# Mutating an antibody against an Arthrobacter Hpt domain

A protein surface that mixes greasy and charged side chains poses a double problem: a binder must cover the hydrocarbon while giving a partner to each charge it strips of water. The Hpt domain-containing protein from Arthrobacter presents such a surface, made of helices and a short terminal tail.

Target: MTRRCPPLMSLGQLHDLEDSLGGETEACKGFVSNFVDMWTGRFQRLSTAIRTEDLDGAMDAALSLCAASHMVGAKRLEQCAEELIGMLRTGCLQQASMALPSMGRCGRETVHRLVEDYVMRA

Starting antibody Fv: VH: EVQLLESGGGLVQPGGSLRLSCAASGITYSKISIEYWVRQAPGKGLEWIGSIYSFDPEYTYYADSAKGRFTISRDNSKNTLYLQMNSLRAEDTAVYYCARLERYGNGLLVLWGQGTLVTVSS VL: DIQMTQSPSSLSASVGDRVTITCQASESLSDNYVAWYQQKPGKAPKLLIYRASTLQSGVPSRFSGSGSGTDFTLTISSLQPEDFATYYCQQYRYFSASGNTFGGGTKVEIK

Predicted starting complex, target first:
Amino acid sequence: MTRRCPPLMSLGQLHDLEDSLGGETEACKGFVSNFVDMWTGRFQRLSTAIRTEDLDGAMDAALSLCAASHMVGAKRLEQCAEELIGMLRTGCLQQASMALPSMGRCGRETVHRLVEDYVMRA
Amino acid sequence: EVQLLESGGGLVQPGGSLRLSCAASGITYSKISIEYWVRQAPGKGLEWIGSIYSFDPEYTYYADSAKGRFTISRDNSKNTLYLQMNSLRAEDTAVYYCARLERYGNGLLVLWGQGTLVTVSS
Amino acid sequence: DIQMTQSPSSLSASVGDRVTITCQASESLSDNYVAWYQQKPGKAPKLLIYRASTLQSGVPSRFSGSGSGTDFTLTISSLQPEDFATYYCQQYRYFSASGNTFGGGTKVEIK
Repeated sequence: MTRRCPPLMSLGQLHDLEDSLGGETEACKGFVSNFVDMWTGRFQRLSTAIRTEDLDGAMDAALSLCAASHMVGAKRLEQCAEELIGMLRTGCLQQASMALPSMGRCGRETVHRLVEDYVMRA
Repeated sequence: EVQLLESGGGLVQPGGSLRLSCAASGITYSKISIEYWVRQAPGKGLEWIGSIYSFDPEYTYYADSAKGRFTISRDNSKNTLYLQMNSLRAEDTAVYYCARLERYGNGLLVLWGQGTLVTVSS
Repeated sequence: DIQMTQSPSSLSASVGDRVTITCQASESLSDNYVAWYQQKPGKAPKLLIYRASTLQSGVPSRFSGSGSGTDFTLTISSLQPEDFATYYCQQYRYFSASGNTFGGGTKVEIK
């Protein structure tokens, strides 16, 4: 049976992040806002590393993105990053390159959802 | 505080083009904002034209009345929002407002410019 | 597109009257992202209420909002001379799909 696709984001994990920041909702929304602002640069760094066959740089970028996605509850993007890390560990750079467009779309959708459903929610 | 000022309105013939600007001055409270163009024909209600996001300015949304004719863009270095209007028609005659939505503390900050008049007439 | 149907289109009222304006969305707005604006002639709209029922800072407490799903209401409990204006509802939940949409407006006039 195929695995079901996780949701784009988890409000439960965002509330956990709020708790780890001492219950400060504004600080958490600031943290998530920084994730949103950094998304394009992070994805561009990852894409460049894969296309120039810089395996060490690609792995560093993918691990960083996976951790950041986990922190903000970006579940689907986190899964995309985990799958990409797996491809990189086995040296499958062609597979990793082919996964980039789908990951890019997922990330764009994720940052829009984080803004609309969390950061801008007043 | 942020203040919005529209400019570029005027008289134009049907089929013509016009570019509106919305300059923002002052200090924003959030890195994340959503900006709109809204128009109001004489004696009529408010009509949303389109939206742009601060974190993804290439990803814009348009009302059906604007699609294919109007383009929203942003110059972040000048903190200025633009509306390029092409193939203008008499029914495009309106006061054009820019508006900005951002989070401020636990509340919502909605800012409007004063409006700029566009008249499309032979 | 989400359509917002606002009624009445106009009304006449006296100072002190209770005024109720309604707005109906063509689809359920499960998160209640509905705003209410006041607009006076020659001026930009002013935000009164957001998220259906939250009063904007600096707005008099005689203004209130209620509703959920498809039906939303703005109430002015005791109309004042400065409240004669046109009022608009707005849904703002679907920025990425159909954008923002406004109701047709309600002009509140002195009787």

All structures and all outcomes for binding are computational predictions, not measurements. Numbering is sequential along each chain. Antibody residues are labelled heavy or light, and unlabelled ones belong to the target. Each variant is made from, and compared with, the best design so far, called the incumbent.

## Heavy L108M and light R51H

Heavy L108M with light R51H leaves the ranking about level, and the starting design stays. Either side chain at heavy 108 only grazes A122. Light H51 keeps arginine's hydrogen bond to the A122 backbone but not its packing, while light Y92, R93 and F95 gain contacts with R121, to no net benefit.

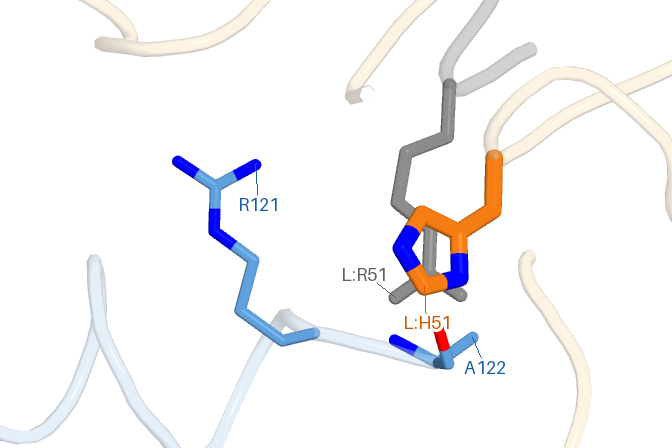
Light R51H near target R121 and A122, with the old side chain gray, the new one orange and target residues blue. Throughout, dashed lines are the polar contacts of just the one model drawn; the text follows the consensus of the predictions, so the two can differ.

## Heavy L101V and R103K

Pairing heavy L101V with R103K is neutral by the score, so neither is kept. Heavy V101 still rests against M120. Heavy K103 gives up arginine's contacts with M120 and the V119 backbone but retains the E26 salt bridge and K29 packing, suggesting that either long cation can serve.

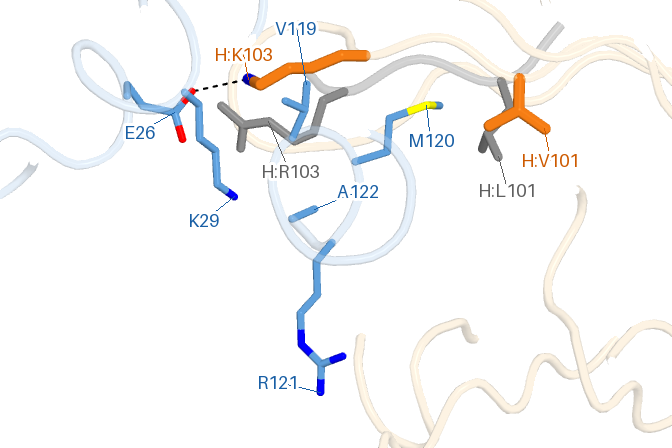
Heavy R103K and L101V with target E26, K29 and V119 to A122.

## Heavy F55Y

Heavy F55Y brings a predicted gain and becomes the incumbent. In CDR-H2, the phenylalanine lies against V36, V111, H112 and V115. Tyrosine keeps all but V36 in this model and hydrogen-bonds to H112, as heavy D56 ceases to. Heavy E58 also gains a salt bridge with R108. A ring with a hydroxyl plausibly suits a greasy patch bordered by histidine.

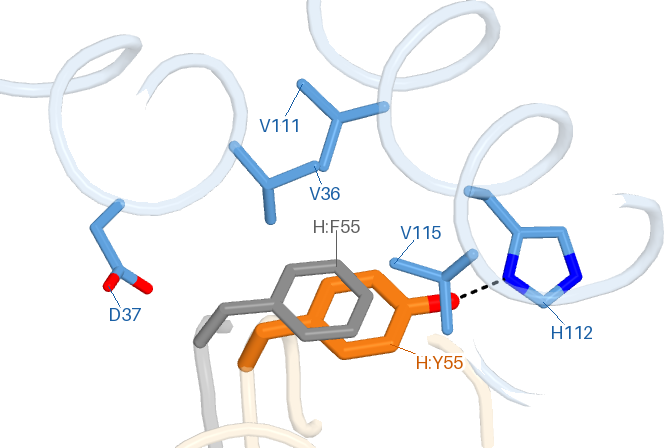
Heavy F55Y among target V36, D37, V111, H112 and V115.

## Heavy Y59D and G107E

Predicted affinity rises with heavy Y59D and G107E, and both carry forward. Where heavy Y59 merely packed against H112, aspartate hydrogen-bonds to it and forms a salt bridge with R108, which heavy E58 releases. Heavy 107, in CDR-H3, only brushes A122 before and after. Charge pairing at heavy 59 is the likelier cause, though the mutations are not separated.

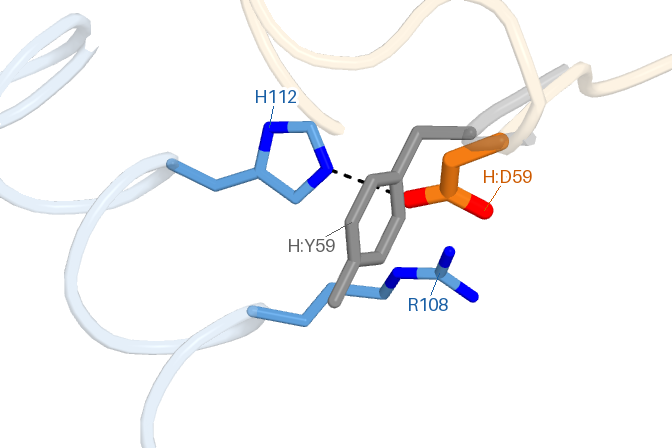
Heavy Y59D beside target R108 and H112, with the old binder laid onto the new pose.

## Heavy Y55F

Reverting with heavy Y55F ranks lower, and tyrosine stays. Both rings now cover V36, V111, H112 and V115, but phenylalanine cannot hydrogen-bond to H112. That bond appears to be worth something in this background.

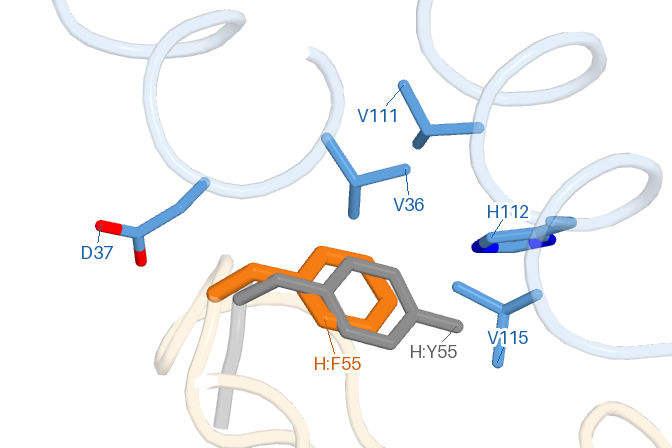
Heavy Y55F facing target V36, D37, V111, H112 and V115.

## Heavy Y53L and light Y33A

Heavy Y53L with light Y33A produces a large predicted loss. Leucine scarcely reaches H112, against which heavy Y53 packed. In CDR-L1, alanine forfeits light Y33's packing on E116 and its hydrogen bonds to R121 and the E116 backbone. Heavy Y55 and D59 also lose their bonds to H112. Either smaller side chain could be responsible.

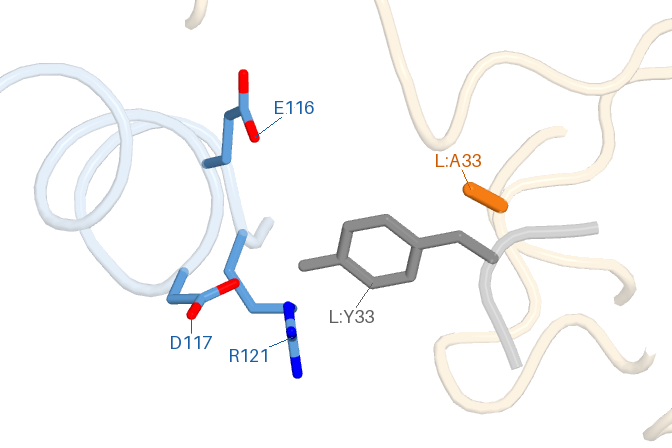
Light Y33A near target E116, D117 and R121.

## Heavy E102G

Heavy E102G is inferior by the score. Glutamate and glycine alike hardly touch M120, and heavy N106 even gains packing on E26, so the contacts do not explain the result. Glycine may loosen CDR-H3.

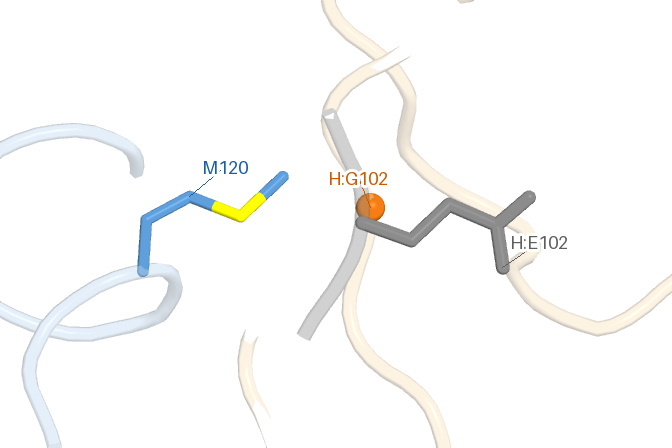
Heavy E102G beside target M120.

## Heavy D59A and E107I

With heavy D59A and E107I, predicted affinity falls sharply. Alanine loses both the R108 salt bridge and the H112 hydrogen bond, while isoleucine gives up only a glancing touch on A122. This again points to heavy D59, although both mutations remove a negative charge.

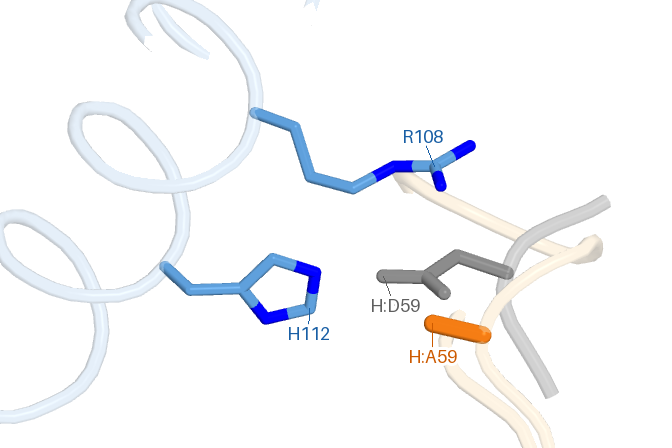
Heavy D59A with target R108 and H112.

## Heavy Y53L and light D31Y

The variant combining heavy Y53L and light D31Y ranks far lower. The incumbent packs heavy Y53 against H112 and holds light D31 near the like-charged E116. The variant has no reliable placement on the target, so its contacts cannot apportion the loss.

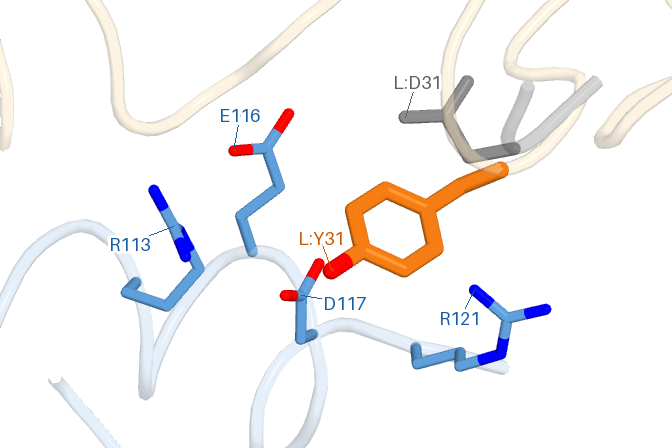
Light D31Y near target R113, E116, D117 and R121, with the variant laid onto the earlier pose.

## Heavy Y55S and N106S

A predicted loss follows heavy Y55S and N106S. Heavy S55 hydrogen-bonds to D37 but abandons V36, V111, H112 and V115, and the salt bridge from heavy D59 to R108 disappears. Heavy 106 remains peripheral. A small polar residue seems a poor substitute for a ring over these valines.

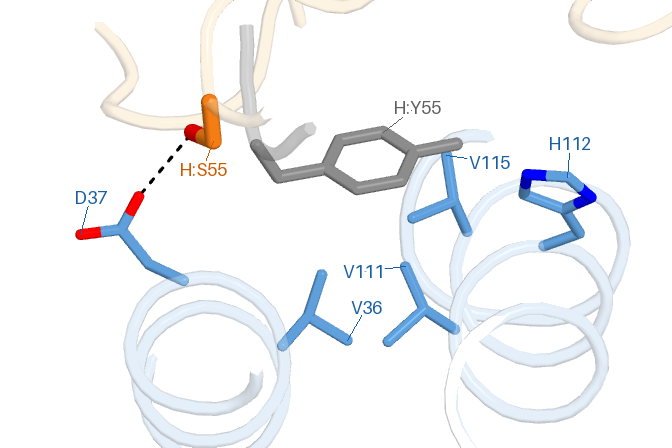
Heavy Y55S amid target V36, D37, V111, H112 and V115.

## Heavy K31N and R103E

Heavy K31N with R103E is far inferior by the score. In the incumbent, heavy K31 hydrogen-bonds to N34, and heavy R103 pairs with E26 while contacting K29, V119 and M120. The variant's pose is too uncertain to read. Glutamate would plausibly repel E26, but the lost lysine may matter too.

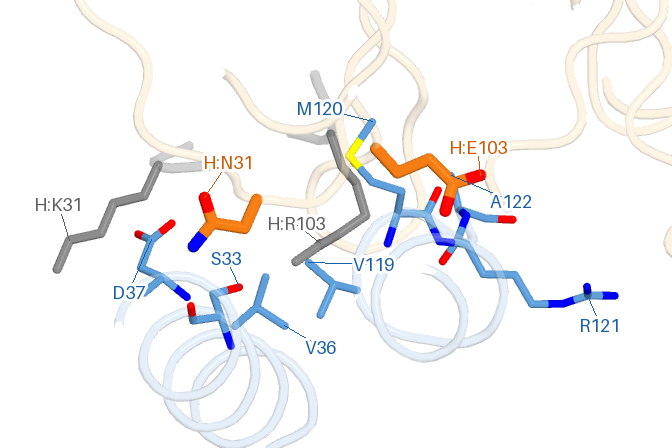
Heavy R103E and K31N with target S33, V36, D37 and V119 to A122, the variant laid onto the earlier pose.

## Light D31V

Light D31V alone causes a large predicted loss, with no dependable pose. Removing an acid from beside E116 might be expected to help, so the contacts offer no explanation. The aspartate may support the shape of CDR-L1, which would also fit the result with tyrosine here.

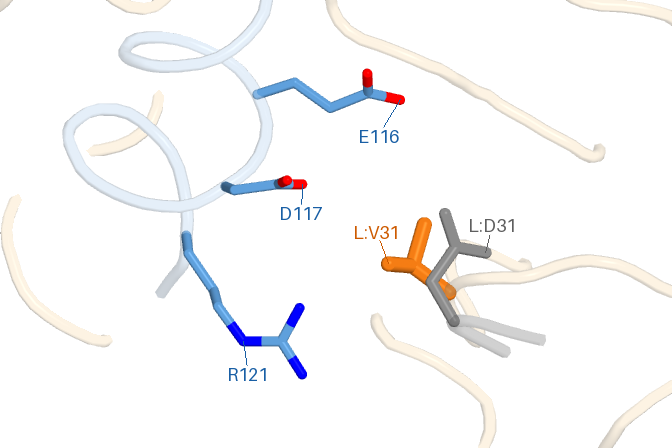
Light D31V near target E116, D117 and R121, with the variant laid onto the earlier pose.

## Heavy Y55F and light Y33R

Predicted affinity rises greatly with heavy Y55F and light Y33R, and the pair becomes the incumbent. Heavy F55 covers V36, V111 and V115 but leaves H112. Light Y33 bonded to R121 and the E116 backbone; arginine bonds to the backbone of E116, R121 and A122, and light Y94 also gains a bond to the A122 backbone.

Because heavy Y55F alone ranked lower in the same background, light R33 probably drives the gain. Its long, positively charged side chain carries several hydrogen-bond donors, well suited to gathering the tail's backbone oxygens.

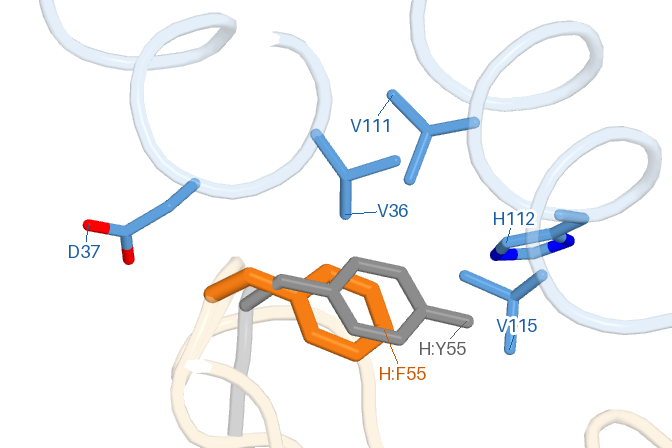
Heavy Y55F against target V36, D37, V111, H112 and V115.

## Heavy G105K and light N100F

Heavy G105K with light N100F ranks far below the incumbent. Lysine, like glycine, only skims E26, and light 100 makes no lasting target contact either way. Yet light R33 loses its bonds to R121 and A122, and heavy D56 leaves T40. The added bulk may disturb the loops indirectly.

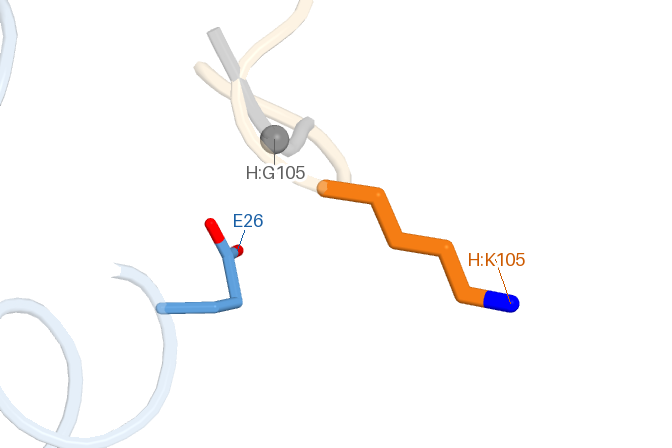
Heavy G105K near target E26.

## Heavy S33Y and I34V

Heavy S33Y and I34V, in CDR-H1, give a large predicted loss. Valine withdraws from the packing that heavy I34 made with M120, and tyrosine, replacing a serine with no stable target contact, hardly reaches it. Light R33 again releases R121 and A122, suggesting that the fit around M120 affects the hold on the tail.

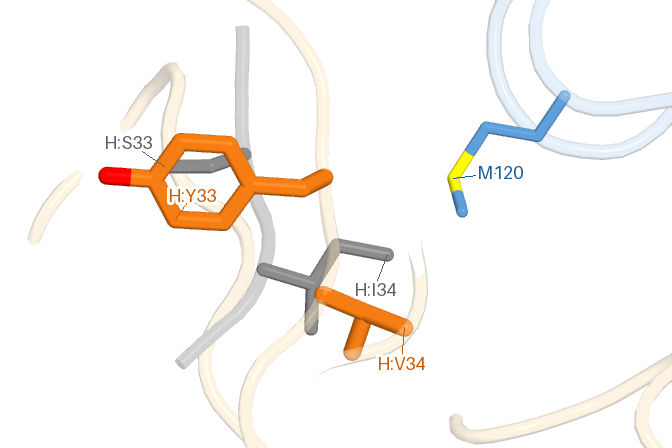
Heavy I34V and S33Y beside target M120.

## Heavy D59L and light R33E

Predicted affinity falls steeply with heavy D59L and light R33E, and no trustworthy pose emerges. Leucine cannot reproduce heavy D59's hydrogen bond to H112 or complement R108. Glutamate cannot donate light R33's bonds to the target backbone and may repel E116. Either could account for the drop.

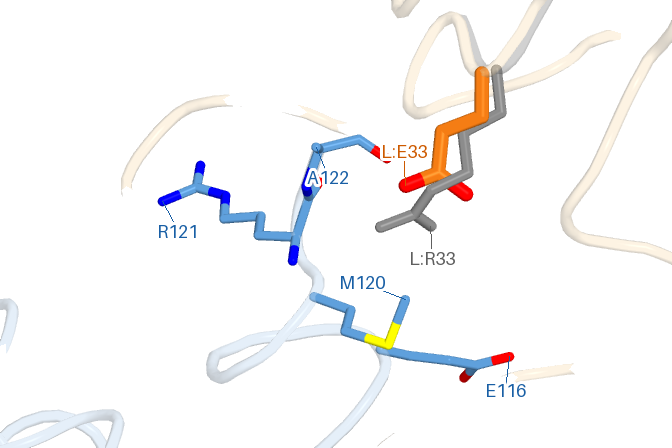
Light R33E with target E116, M120, R121 and A122, the variant laid onto the earlier pose.

## Heavy F55G and light F95I

The score finds heavy F55G with light F95I far inferior, and the pose is uncertain. Heavy F55 covered V36, V111 and V115, while light F95, in CDR-L3, covered H112 and V115. Removing both rings probably leaves this patch poorly filled, though their shares are unknown.

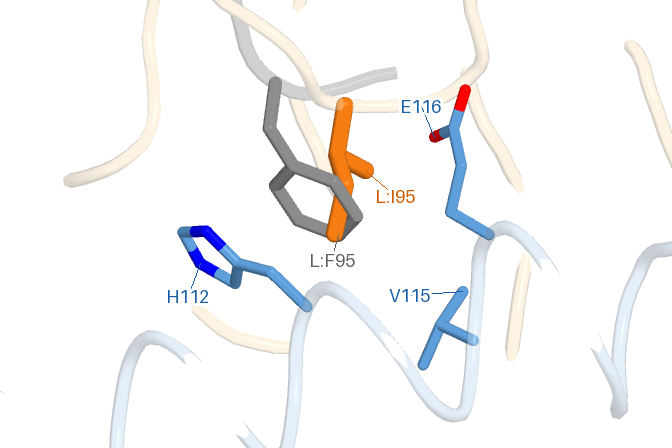
Light F95I near target H112, V115 and E116.

## What the target asks of a binder

The best design carries heavy Y59D, heavy G107E and light Y33R, with heavy 55 back at phenylalanine. It ranks far above the start, and its interface is predicted with confidence.

Final design: VH: EVQLLESGGGLVQPGGSLRLSCAASGITYSKISIEYWVRQAPGKGLEWIGSIYSFDPEDTYYADSAKGRFTISRDNSKNTLYLQMNSLRAEDTAVYYCARLERYGNELLVLWGQGTLVTVSS VL: DIQMTQSPSSLSASVGDRVTITCQASESLSDNRVAWYQQKPGKAPKLLIYRASTLQSGVPSRFSGSGSGTDFTLTISSLQPEDFATYYCQQYRYFSASGNTFGGGTKVEIK

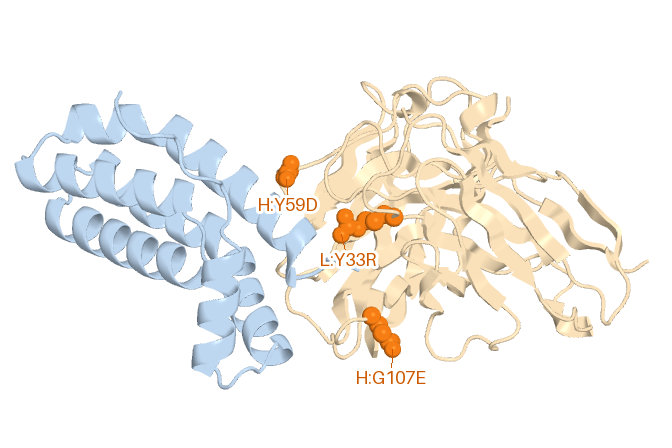
The final complex, target pale blue and binder pale orange, with side chains that differ from the start as orange spheres.

The predictions favor a hydrophobic centre. An aromatic ring at heavy 55 and phenylalanine at light 95 cover V36, V111, H112 and V115, while heavy I32 packs against V36 and V119, and heavy I34 against M120.

Around that centre they favor matched polar groups: aspartates at heavy 56 and 59 facing R108 and H112, a long cation at heavy 103 facing E26, and arginine at light 33 bonding to the backbone of E116, R121 and A122, with light Y94 also holding the tail.

They disfavor replacing light D31 with a hydrophobic residue or heavy E102 with glycine. On the evidence of paired mutations, they also caution against shrinking the rings at heavy 53 and 55, removing the acid at heavy 59, placing acids at heavy 103 or light 33, and adding bulk at heavy 33, heavy 105 or light 100, even though these last positions make little contact with the target.